The binder covers a mostly helical surface of its target, a stress-response A/B barrel domain-containing protein from Gammaproteobacteria. Two stretches of the chain form this surface, which mixes alanines and larger nonpolar side chains with polar and charged ones.

Target sequence: MIRHILLIAFKPDTKPARIDAVRTAFLAIPHQVSGVTAVEWGENDSPEGRDDGFTHTVLMTFADEAARQRYLPHPDHDALKAIFRPVLARIIVLDYTLQAGDAVTV

Starting design, a minibinder of 92 residues: SRNALDSFRNRSKESKKEFLEEVAEAGETDDPEAKGYLRLFFHILKAKGSLKKAREFAKELFKEVGDPKLAKRVEKAFKKHRPEKEEIWKQN

Computed backbone of the complex, before any changes:
């Protein structure tokens, strides 16, 4: 499993409807791209003051490398970028492959 | 697509209108990279599972927004950029 993590800061004065469209586009991806098994959308509510001005996060899960390779050039990824990039001020993207023993669930 | 559909259904009337304005504007440009809103709205409609259900949803959405000029612009965008195979409201 591969985790694809986005930290997002939108441009000043971005309308809520534009942010809602970005959210909808991300949440639609698992139904559009085979092997994208989950997408989560979050508004930052951390109380610690360590967020560097990032307001939103997306966590996307790929089943495997083949799924990530399908997603990157996918027309629905392009459509998402067309909605997202015009309102994007800053982004950090971090990917990792989940290894055996690197997760604990209680 | 159910999660994307639920998100859109629960939006305010004003948010739905602003979304449809972006869809219409996407159809009125020649930039192929600006078609993201058209493609997203198409997937929202396809998530209904049939052409009949997609048409019913679109009719209800246009009625809720209450802007006939905007509805015509969106329909024109789909005719221009989504040929007969994908023209959901043409048969209404």
């Amino acid at each position: 499993m591969i985790r694809h993590i986005l930290l997002i800061a939108f441009k000043p004065d971005t309308k809520p409807a534009r942010i809602d469209a970005v959210r909808t586009a991300f949440l639609a991806i698992p139904h559009q791209v085979s092997g994208v098994t989950a997408v989560e959308w979050g508004e930052n509510d951390s109380p610690e003051g360590r967020d560097d001005g990032f307001t939103h996060t997306v966590l996307m899960t790929f089943a495997d490398e083949a799924a990530r390779q399908r997603y990157l050039p996918h027309p629905d990824h392009d459509a998402l970028k067309a909605i997202f990039r015009p309102v994007l001020a800053r982004i950090i993207v971090l990917d990792y492959t989940l290894q055996a023993g690197d997760a604990v669930t209680v | 697509s159910r999660n994307a559909l639920d998100s859109f259904r629960n939006r305010s009337k004003e948010s739905k209108k602003e979304f449809l304005e972006e869809v219409a504007e996407a159809g009125e440009t020649d930039d192929p990279e600006a078609k993201g809103y058209l493609r997203l709205f198409f997937h929202i409609l396809k998530a209904k599972g049939s052409l009949k259900k997609a048409r019913e949803f679109a009719k209800e959405l246009f009625k809720e927004v209450g802007d006939p000029k905007l509805a015509k612009r969106v329909e024109k965008a789909f005719k221009k950029h989504r040929p007969e195979k994908e023209e959901i409201w043409k048969q209404n």

Every structure and outcome here is a computer prediction, with nothing measured in a lab. Each round mutates the best binder so far, called the parent, and is compared with it.

Q: What happens with E18D, F19V and E22P in the binder's second helix, plus Y37E in its third?

A: Predicted affinity is lower, and the parent stays. In the parent, Glu18 lies against target Ala17, Phe19 grazes target Ala21, and Glu22 forms a salt bridge with target Arg18. Binder Tyr37 hydrogen-bonds to that arginine and rests on target Ala21 and Ile83. The variant has no reliable placement. Losing the tyrosine ring or putting proline in a helix could each hurt, but the effects cannot be separated.

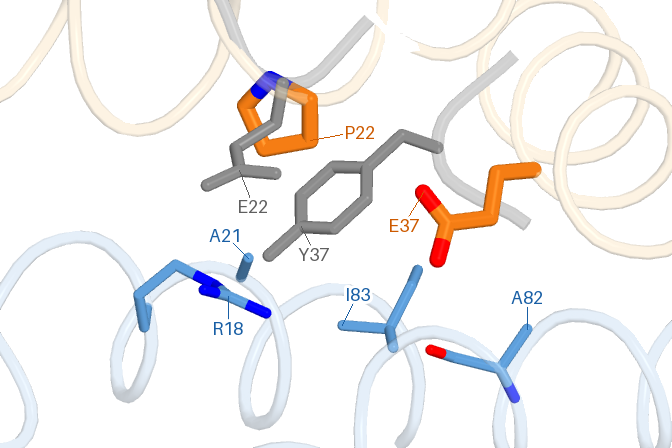
Y37E and E22P are overlaid on the parent's pose, with old side chains gray, new ones orange, and target Arg18, Ala21, Ala82 and Ile83 blue. Each close-up shows one of several predicted models, with close polar atoms joined by dashes; the discussion ignores those that don't recur across predictions.

Q: How does G36I, in the third helix, fare?

A: The modelled interaction gets weaker. Binder Gly36 only brushes target Ala79, Ala82 and Ile83, and with isoleucine the binding geometry becomes uncertain. A branched side chain may need more room than this gap offers.

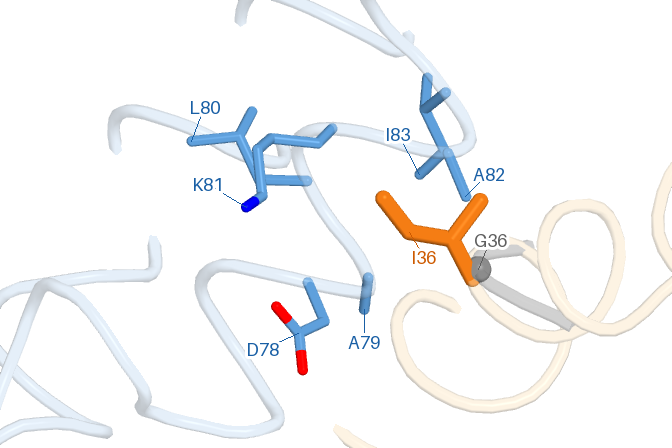
G36I is laid onto the parent's pose beside target residues Asp78 to Ile83.

Q: And G36A, at the same position?

A: Predicted affinity is much higher, and this variant becomes the parent. Binder Ala36 settles against target Ala79 and Ile83. Elsewhere, binder Ser15 gains contact with target Ala17 and binder Glu33 forms a salt bridge with target Arg18, while binder Arg39 leaves target Ala79. A methyl group probably fills a space too small for isoleucine, and alanine also favors a helix more than glycine does.

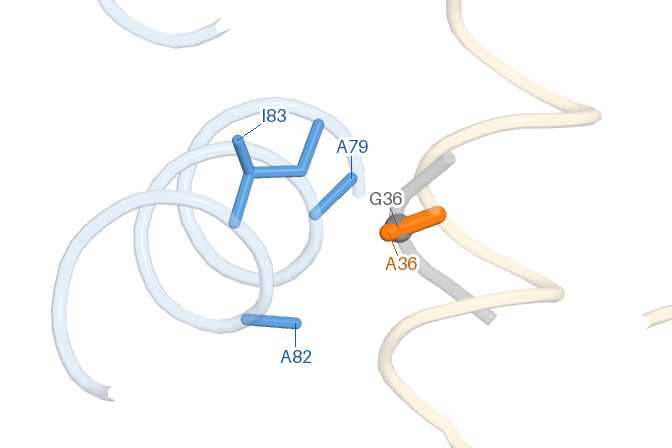
G36A is shown with target Ala79, Ala82 and Ile83.

Q: What does R39Y do, one turn along that helix?

A: The predicted effect is strongly negative. Binder Arg39 makes a salt bridge with target Asp76, which neutral tyrosine cannot reproduce. The variant has no dependable pose, so the lost charge pairing is a likely cause that cannot be confirmed.

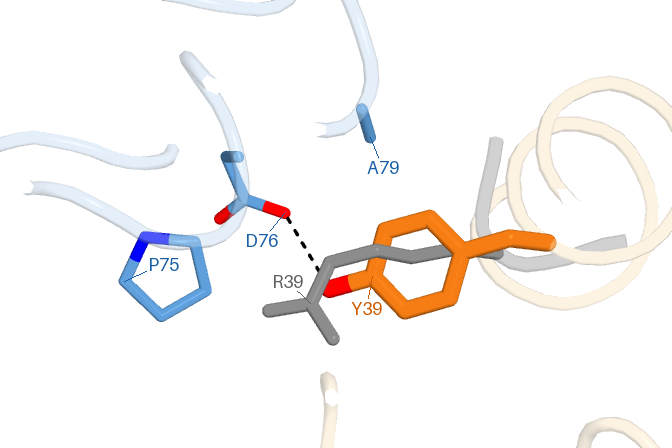
R39Y appears with target Pro75, Asp76 and Ala79.

Q: What about S7I in the first helix, with P32D, A36Y and I44Q in the third?

A: The modelled interaction gets much weaker. In the parent, Ser7 hydrogen-bonds to target Arg23 and Thr24, while the binder's Pro32 and Ile44 lightly touch target Ala82 and Thr24, respectively. The variant cannot be placed with confidence. Isoleucine lacks serine's hydroxyl, and tyrosine may crowd target Ala79 and Ile83 where alanine fits, but no single mutation can be blamed.

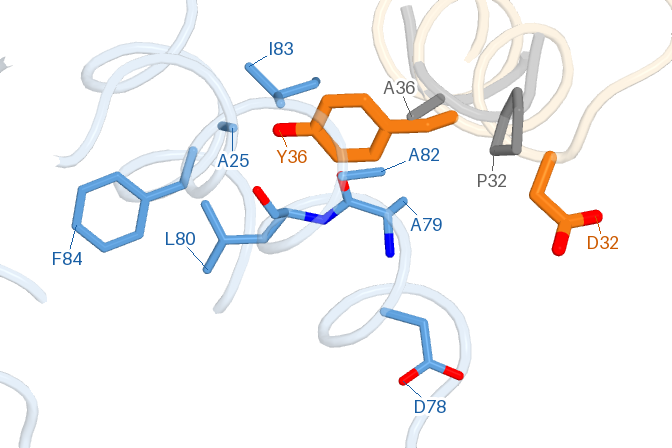
A36Y and P32D are overlaid on the parent's pose near target residues including Ala79, Ala82 and Ile83.

Q: What follows from F8I, in the first helix?

A: Predicted affinity is far lower. Binder Phe8 hardly reaches target Thr24, so its interface contacts do not explain the result or the variant's uncertain pose. The ring might instead support the binder's own fold.

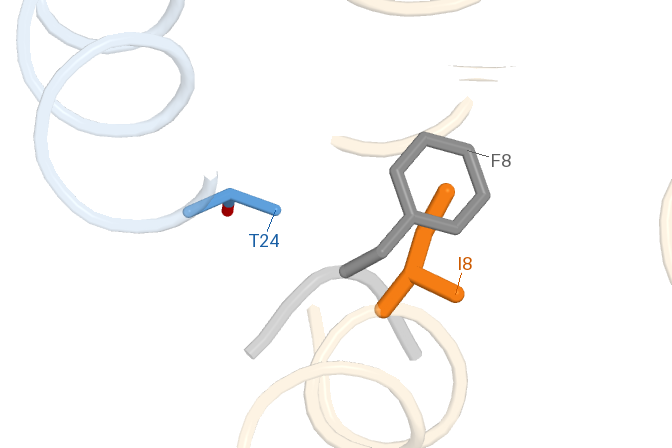
F8I is drawn beside target Thr24.

Q: How does S15Q, in the second helix, compare with the parent?

A: It has a large negative predicted effect. Binder Ser15 sits against target Ala17 and hydrogen-bonds to target Asp20, whereas glutamine holds no lasting contact. The binder also loses hydrogen bonds from its Ser7 and Arg11, and packing from its Glu18. New contacts, from binder Asn3 to target His31 and from binder Glu22 to target Lys15 and Ala17, do not compensate. A short polar side chain seems to suit this close approach.

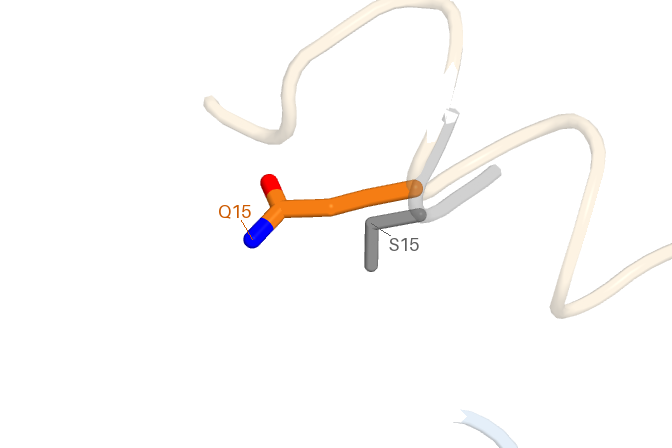
S15Q is shown with the parent laid onto the new pose and no target residue near enough to draw.

Q: What is the effect of E18N, a turn further on?

A: The modelled interaction becomes far weaker. Binder Glu18 leans on target Ala17, and the asparagine variant finds no convincing pose. The shorter reach or the missing negative charge could matter, though this modest contact hardly accounts for so large a change.

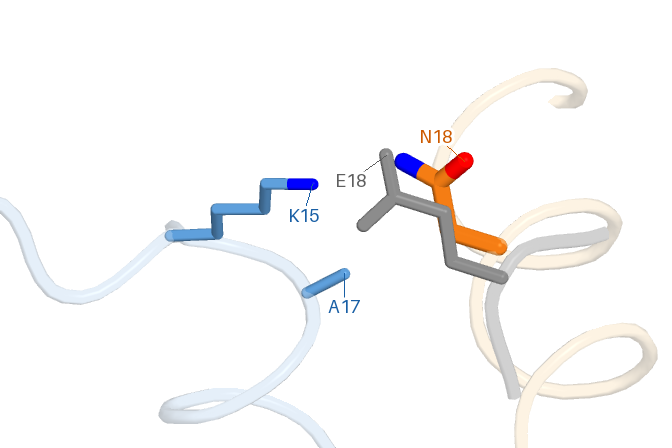
E18N is superimposed on the parent's pose near target Lys15 and Ala17.

Q: What does R11W do, in the loop between the first two helices?

A: The modelled interaction becomes far stronger, and R11W joins G36A in the parent. Binder Arg11 touches target Asp20 and hydrogen-bonds to its backbone and to target Thr24. Tryptophan gives up the backbone bond, keeps a bond to Thr24, and spreads across target Asp20, Ala21 and Thr24. Binder Ser1 now meets target Ala28, and binder Asn3 contacts target Leu27 and bonds to its backbone. The broad ring probably helps by covering more of the helix while still offering a polar group.

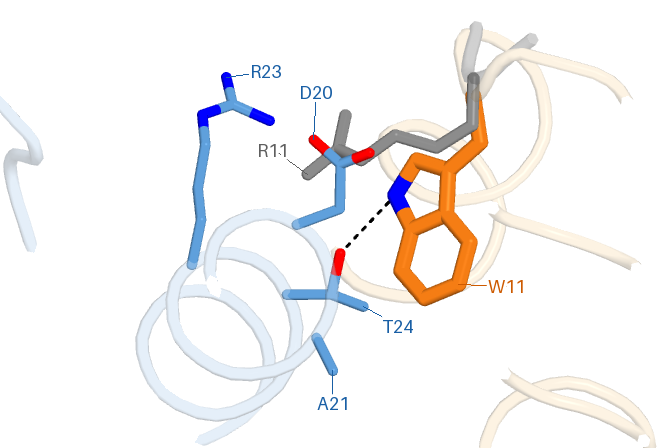
R11W is shown with target Asp20, Ala21, Arg23 and Thr24.

Q: How does this parent respond to R39F, in the third helix?

A: Predicted affinity is much lower. Binder Arg39 lies along target Pro75 and pairs with target Asp76, but phenylalanine keeps no stable contact. Binder Ile44 gains packing on target Thr24, while the new contacts of binder Ser1 and Asn3 disappear. Together with R39Y, this suggests that an aromatic ring cannot replace the positive charge.

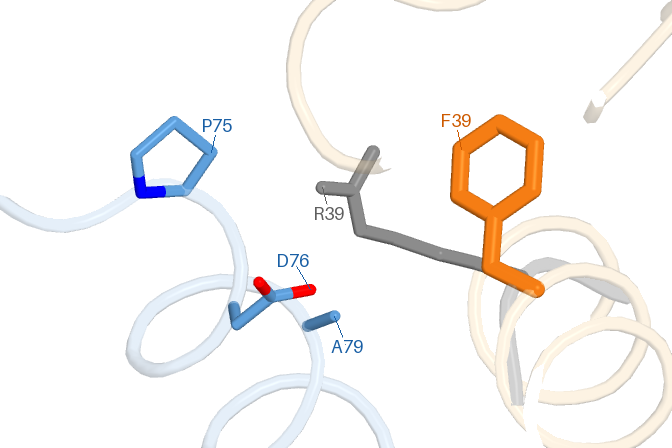
R39F is drawn with target Pro75, Asp76 and Ala79.

Q: What comes of combining R2K near the N terminus with S7M, W11M and A36L?

A: The predicted effect is strongly negative, and no trustworthy pose emerges. In the parent, the backbone of Arg2 bonds to target His31, which lysine could in principle also do. The methionines remove the serine hydroxyl and tryptophan ring that engage target Thr24, and leucine may overfill the space by target Ala79 and Ile83. Their separate shares are unknown.

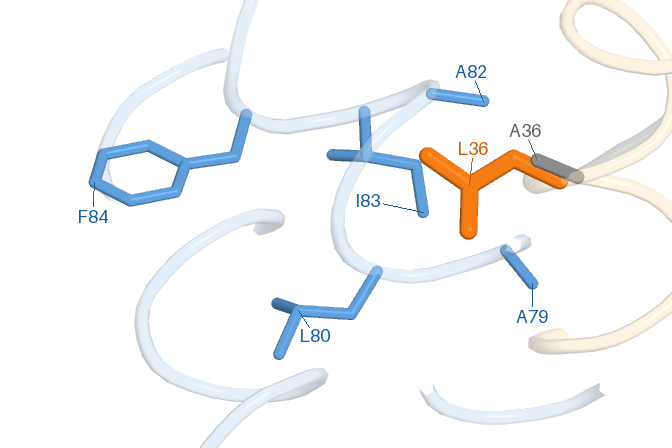
A36L is laid onto the parent's pose among target Ala79, Leu80, Ala82, Ile83 and Phe84.

Q: What about S7T, E18P, E33D and L40I, spread over the first three helices?

A: The modelled interaction gets much weaker. The binder shifts, and none of the mutated positions holds a consistent contact. In the parent, Leu40 nestles among target Thr24, Ala25 and Ile83, and binder Glu33 reaches target Arg18 and Pro86. These contacts vanish along with those of binder Ser7 and Glu18. Proline and the beta-branched threonine and isoleucine may all strain helices, but this round isolates none of them.

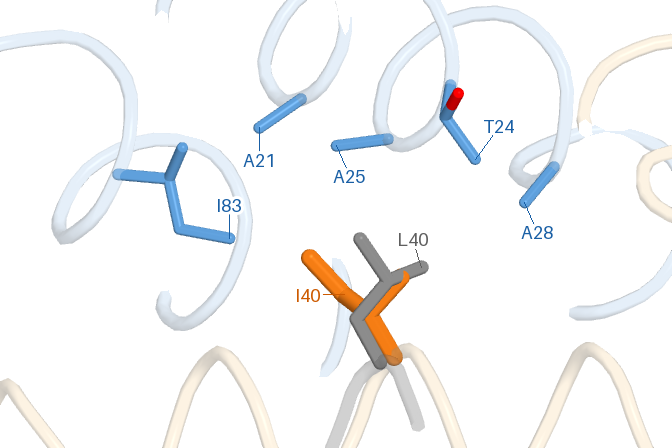
L40I appears with target Ala21, Thr24, Ala25, Ala28 and Ile83.

Q: What does R2N do, in the N-terminal loop?

A: Predicted affinity is lower. Binder Asn2 keeps the backbone hydrogen bond to target His31 and adds packing against it. However, binder Ser1 leaves target Ala28, and binder Asn3 loses its bond to the backbone of target Leu27. These neighboring losses may outweigh the local gain.

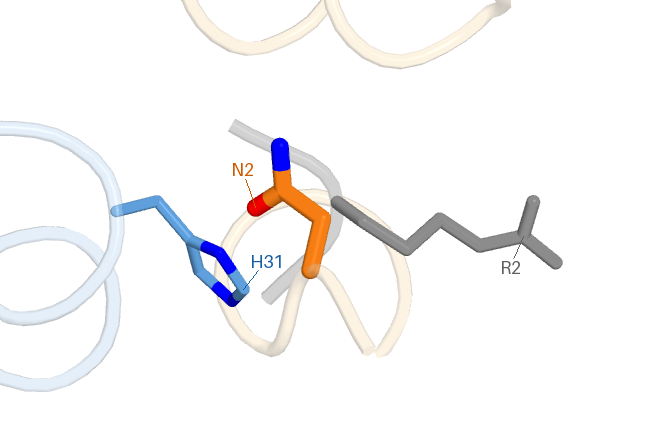
R2N is shown beside target His31.

Q: How does K85A, in the fifth helix, turn out?

A: The predicted effect is negative. Neither lysine nor alanine makes persistent contact with the target. Binder Ser1 and Asn3 lose their hold on target Ala28 and Leu27, but the contacts do not show why.

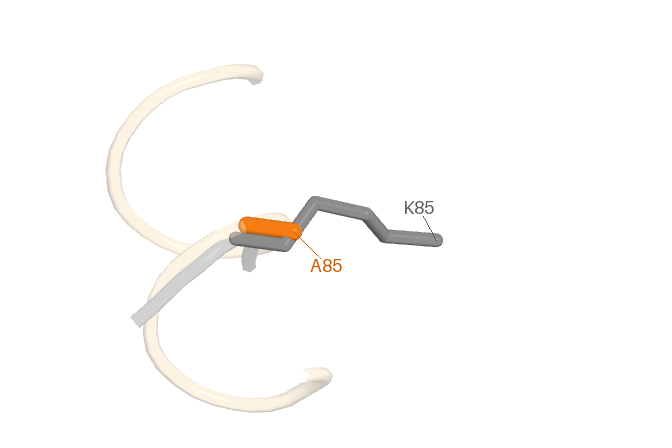
K85A is shown with no target residue close enough to draw.

Q: What happens with L40P, in the third helix?

A: Predicted affinity is far lower, and the binder's placement becomes unreliable. Proline removes the leucine side chain that fits against target Thr24, Ala25 and Ile83. It also lacks the backbone NH that a helix uses for hydrogen bonding, so both packing and helix shape probably suffer.

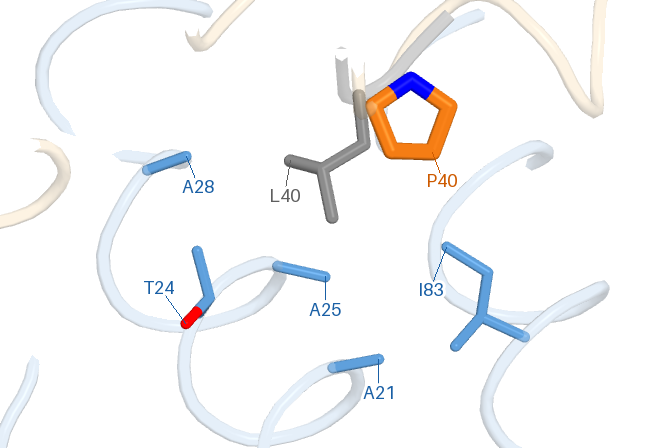
L40P is overlaid on the parent's pose near target residues including Thr24, Ala25 and Ile83.

Q: And H43F, a turn later?

A: The modelled interaction is much weaker. Binder His43 touches target Gln32 and Asp76 and hydrogen-bonds to the aspartate. Phenylalanine instead lies against target Ala28, His31 and Gln32, and binder Ser1 and Asn3 again lose contacts. Nonpolar packing apparently does not replace the polar link to target Asp76.

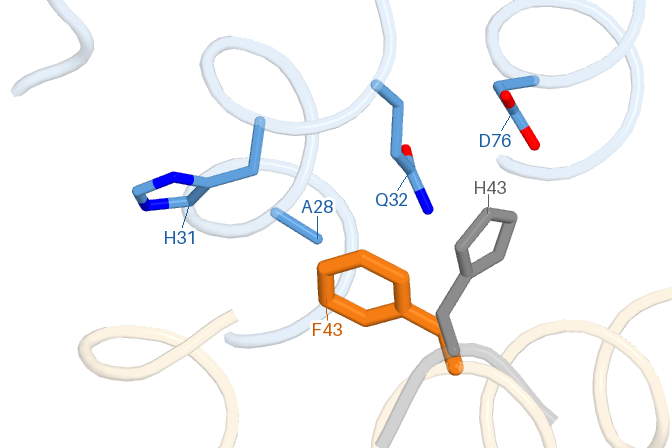
H43F is drawn with target Ala28, His31, Gln32 and Asp76.

Q: What results from R2N and N3Q near the N terminus, together with W11Y and K85A?

A: Predicted affinity is higher, and all four mutations pass into the parent. Binder Tyr11 covers less of the target than tryptophan does, but it keeps the packing on target Asp20 and a bond to target Thr24, and adds hydrogen bonds to the backbone of target Asp20 and Ala21. Binder Asn2 and Gln3 rest on target His31 and Leu27, respectively, without the earlier hydrogen bonds. Binder Phe19 gains packing on target Ala21, and binder Ser1 leaves target Ala28.

R2N and K85A are each unfavorable alone, so the gain may come from W11Y, N3Q or the way the mutations combine.

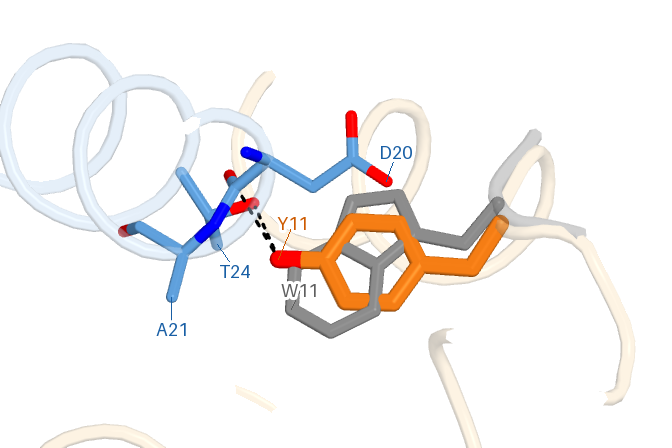
W11Y is shown with target Asp20, Ala21 and Thr24.

Q: What does S7W do, in the first helix?

A: The predicted effect is strongly negative. Tryptophan still touches target Thr24 but loses the serine's hydrogen bonds to target Arg23 and Thr24. Binder Ala4 leaves target Ala28, and binder Tyr11 trades its bond to the backbone of target Ala21 for one to target Arg23. This site seems to need both a hydroxyl and a small side chain.

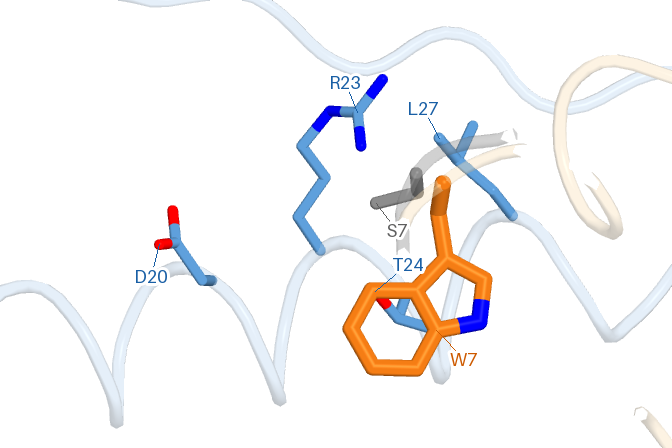
S7W appears with target Asp20, Arg23, Thr24 and Leu27.

The best design of the series carries R2N, N3Q, R11Y, G36A and K85A relative to the start. Its predicted affinity is much higher than the starting design's, and its interface is modelled with confidence.

Final sequence: SNQALDSFRNYSKESKKEFLEEVAEAGETDDPEAKAYLRLFFHILKAKGSLKKAREFAKELFKEVGDPKLAKRVEKAFKKHRPEAEEIWKQN

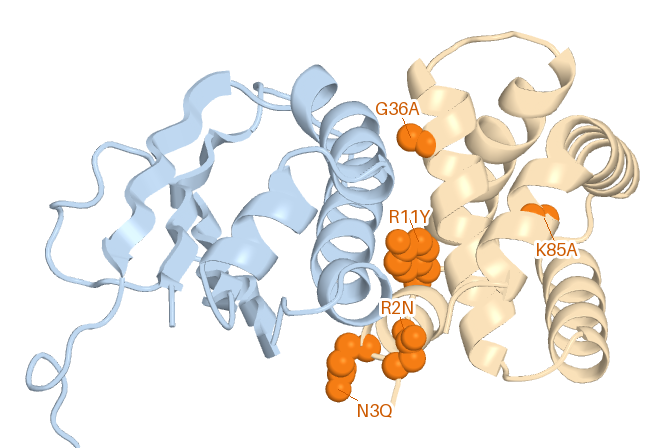
The whole final complex shows the target in pale blue, the binder in pale orange, and the side chains that differ from the start as orange spheres.

Against this target, the predictions favor a closely fitted nonpolar center on the binder's third helix. Binder Ala36, Tyr37 and Leu40 gather around target Ile83 and the nearby alanines. Position 36 gives the clearest lesson in size: alanine does much better than glycine, while isoleucine does worse.

Along the target helix that carries Asp20 and Thr24, they favor small hydrogen-bonding serines at binder positions 7 and 15, and an aromatic ring with a polar group at position 11. Tryptophan has support there as a single mutation, and tyrosine only as part of a combination.

At the edges, they favor complementary polar partners: binder Arg39 and His43 for target Asp76 and, with less direct evidence, binder Glu22 and Glu33 for target Arg18. Binder Phe8 and Glu18 are also worth keeping despite their modest contacts. The predictions argue against larger side chains at binder positions 7, 15 and 36, against removing the charge or hydrogen bond that meets target Asp76, and against introducing proline within the contacting helices.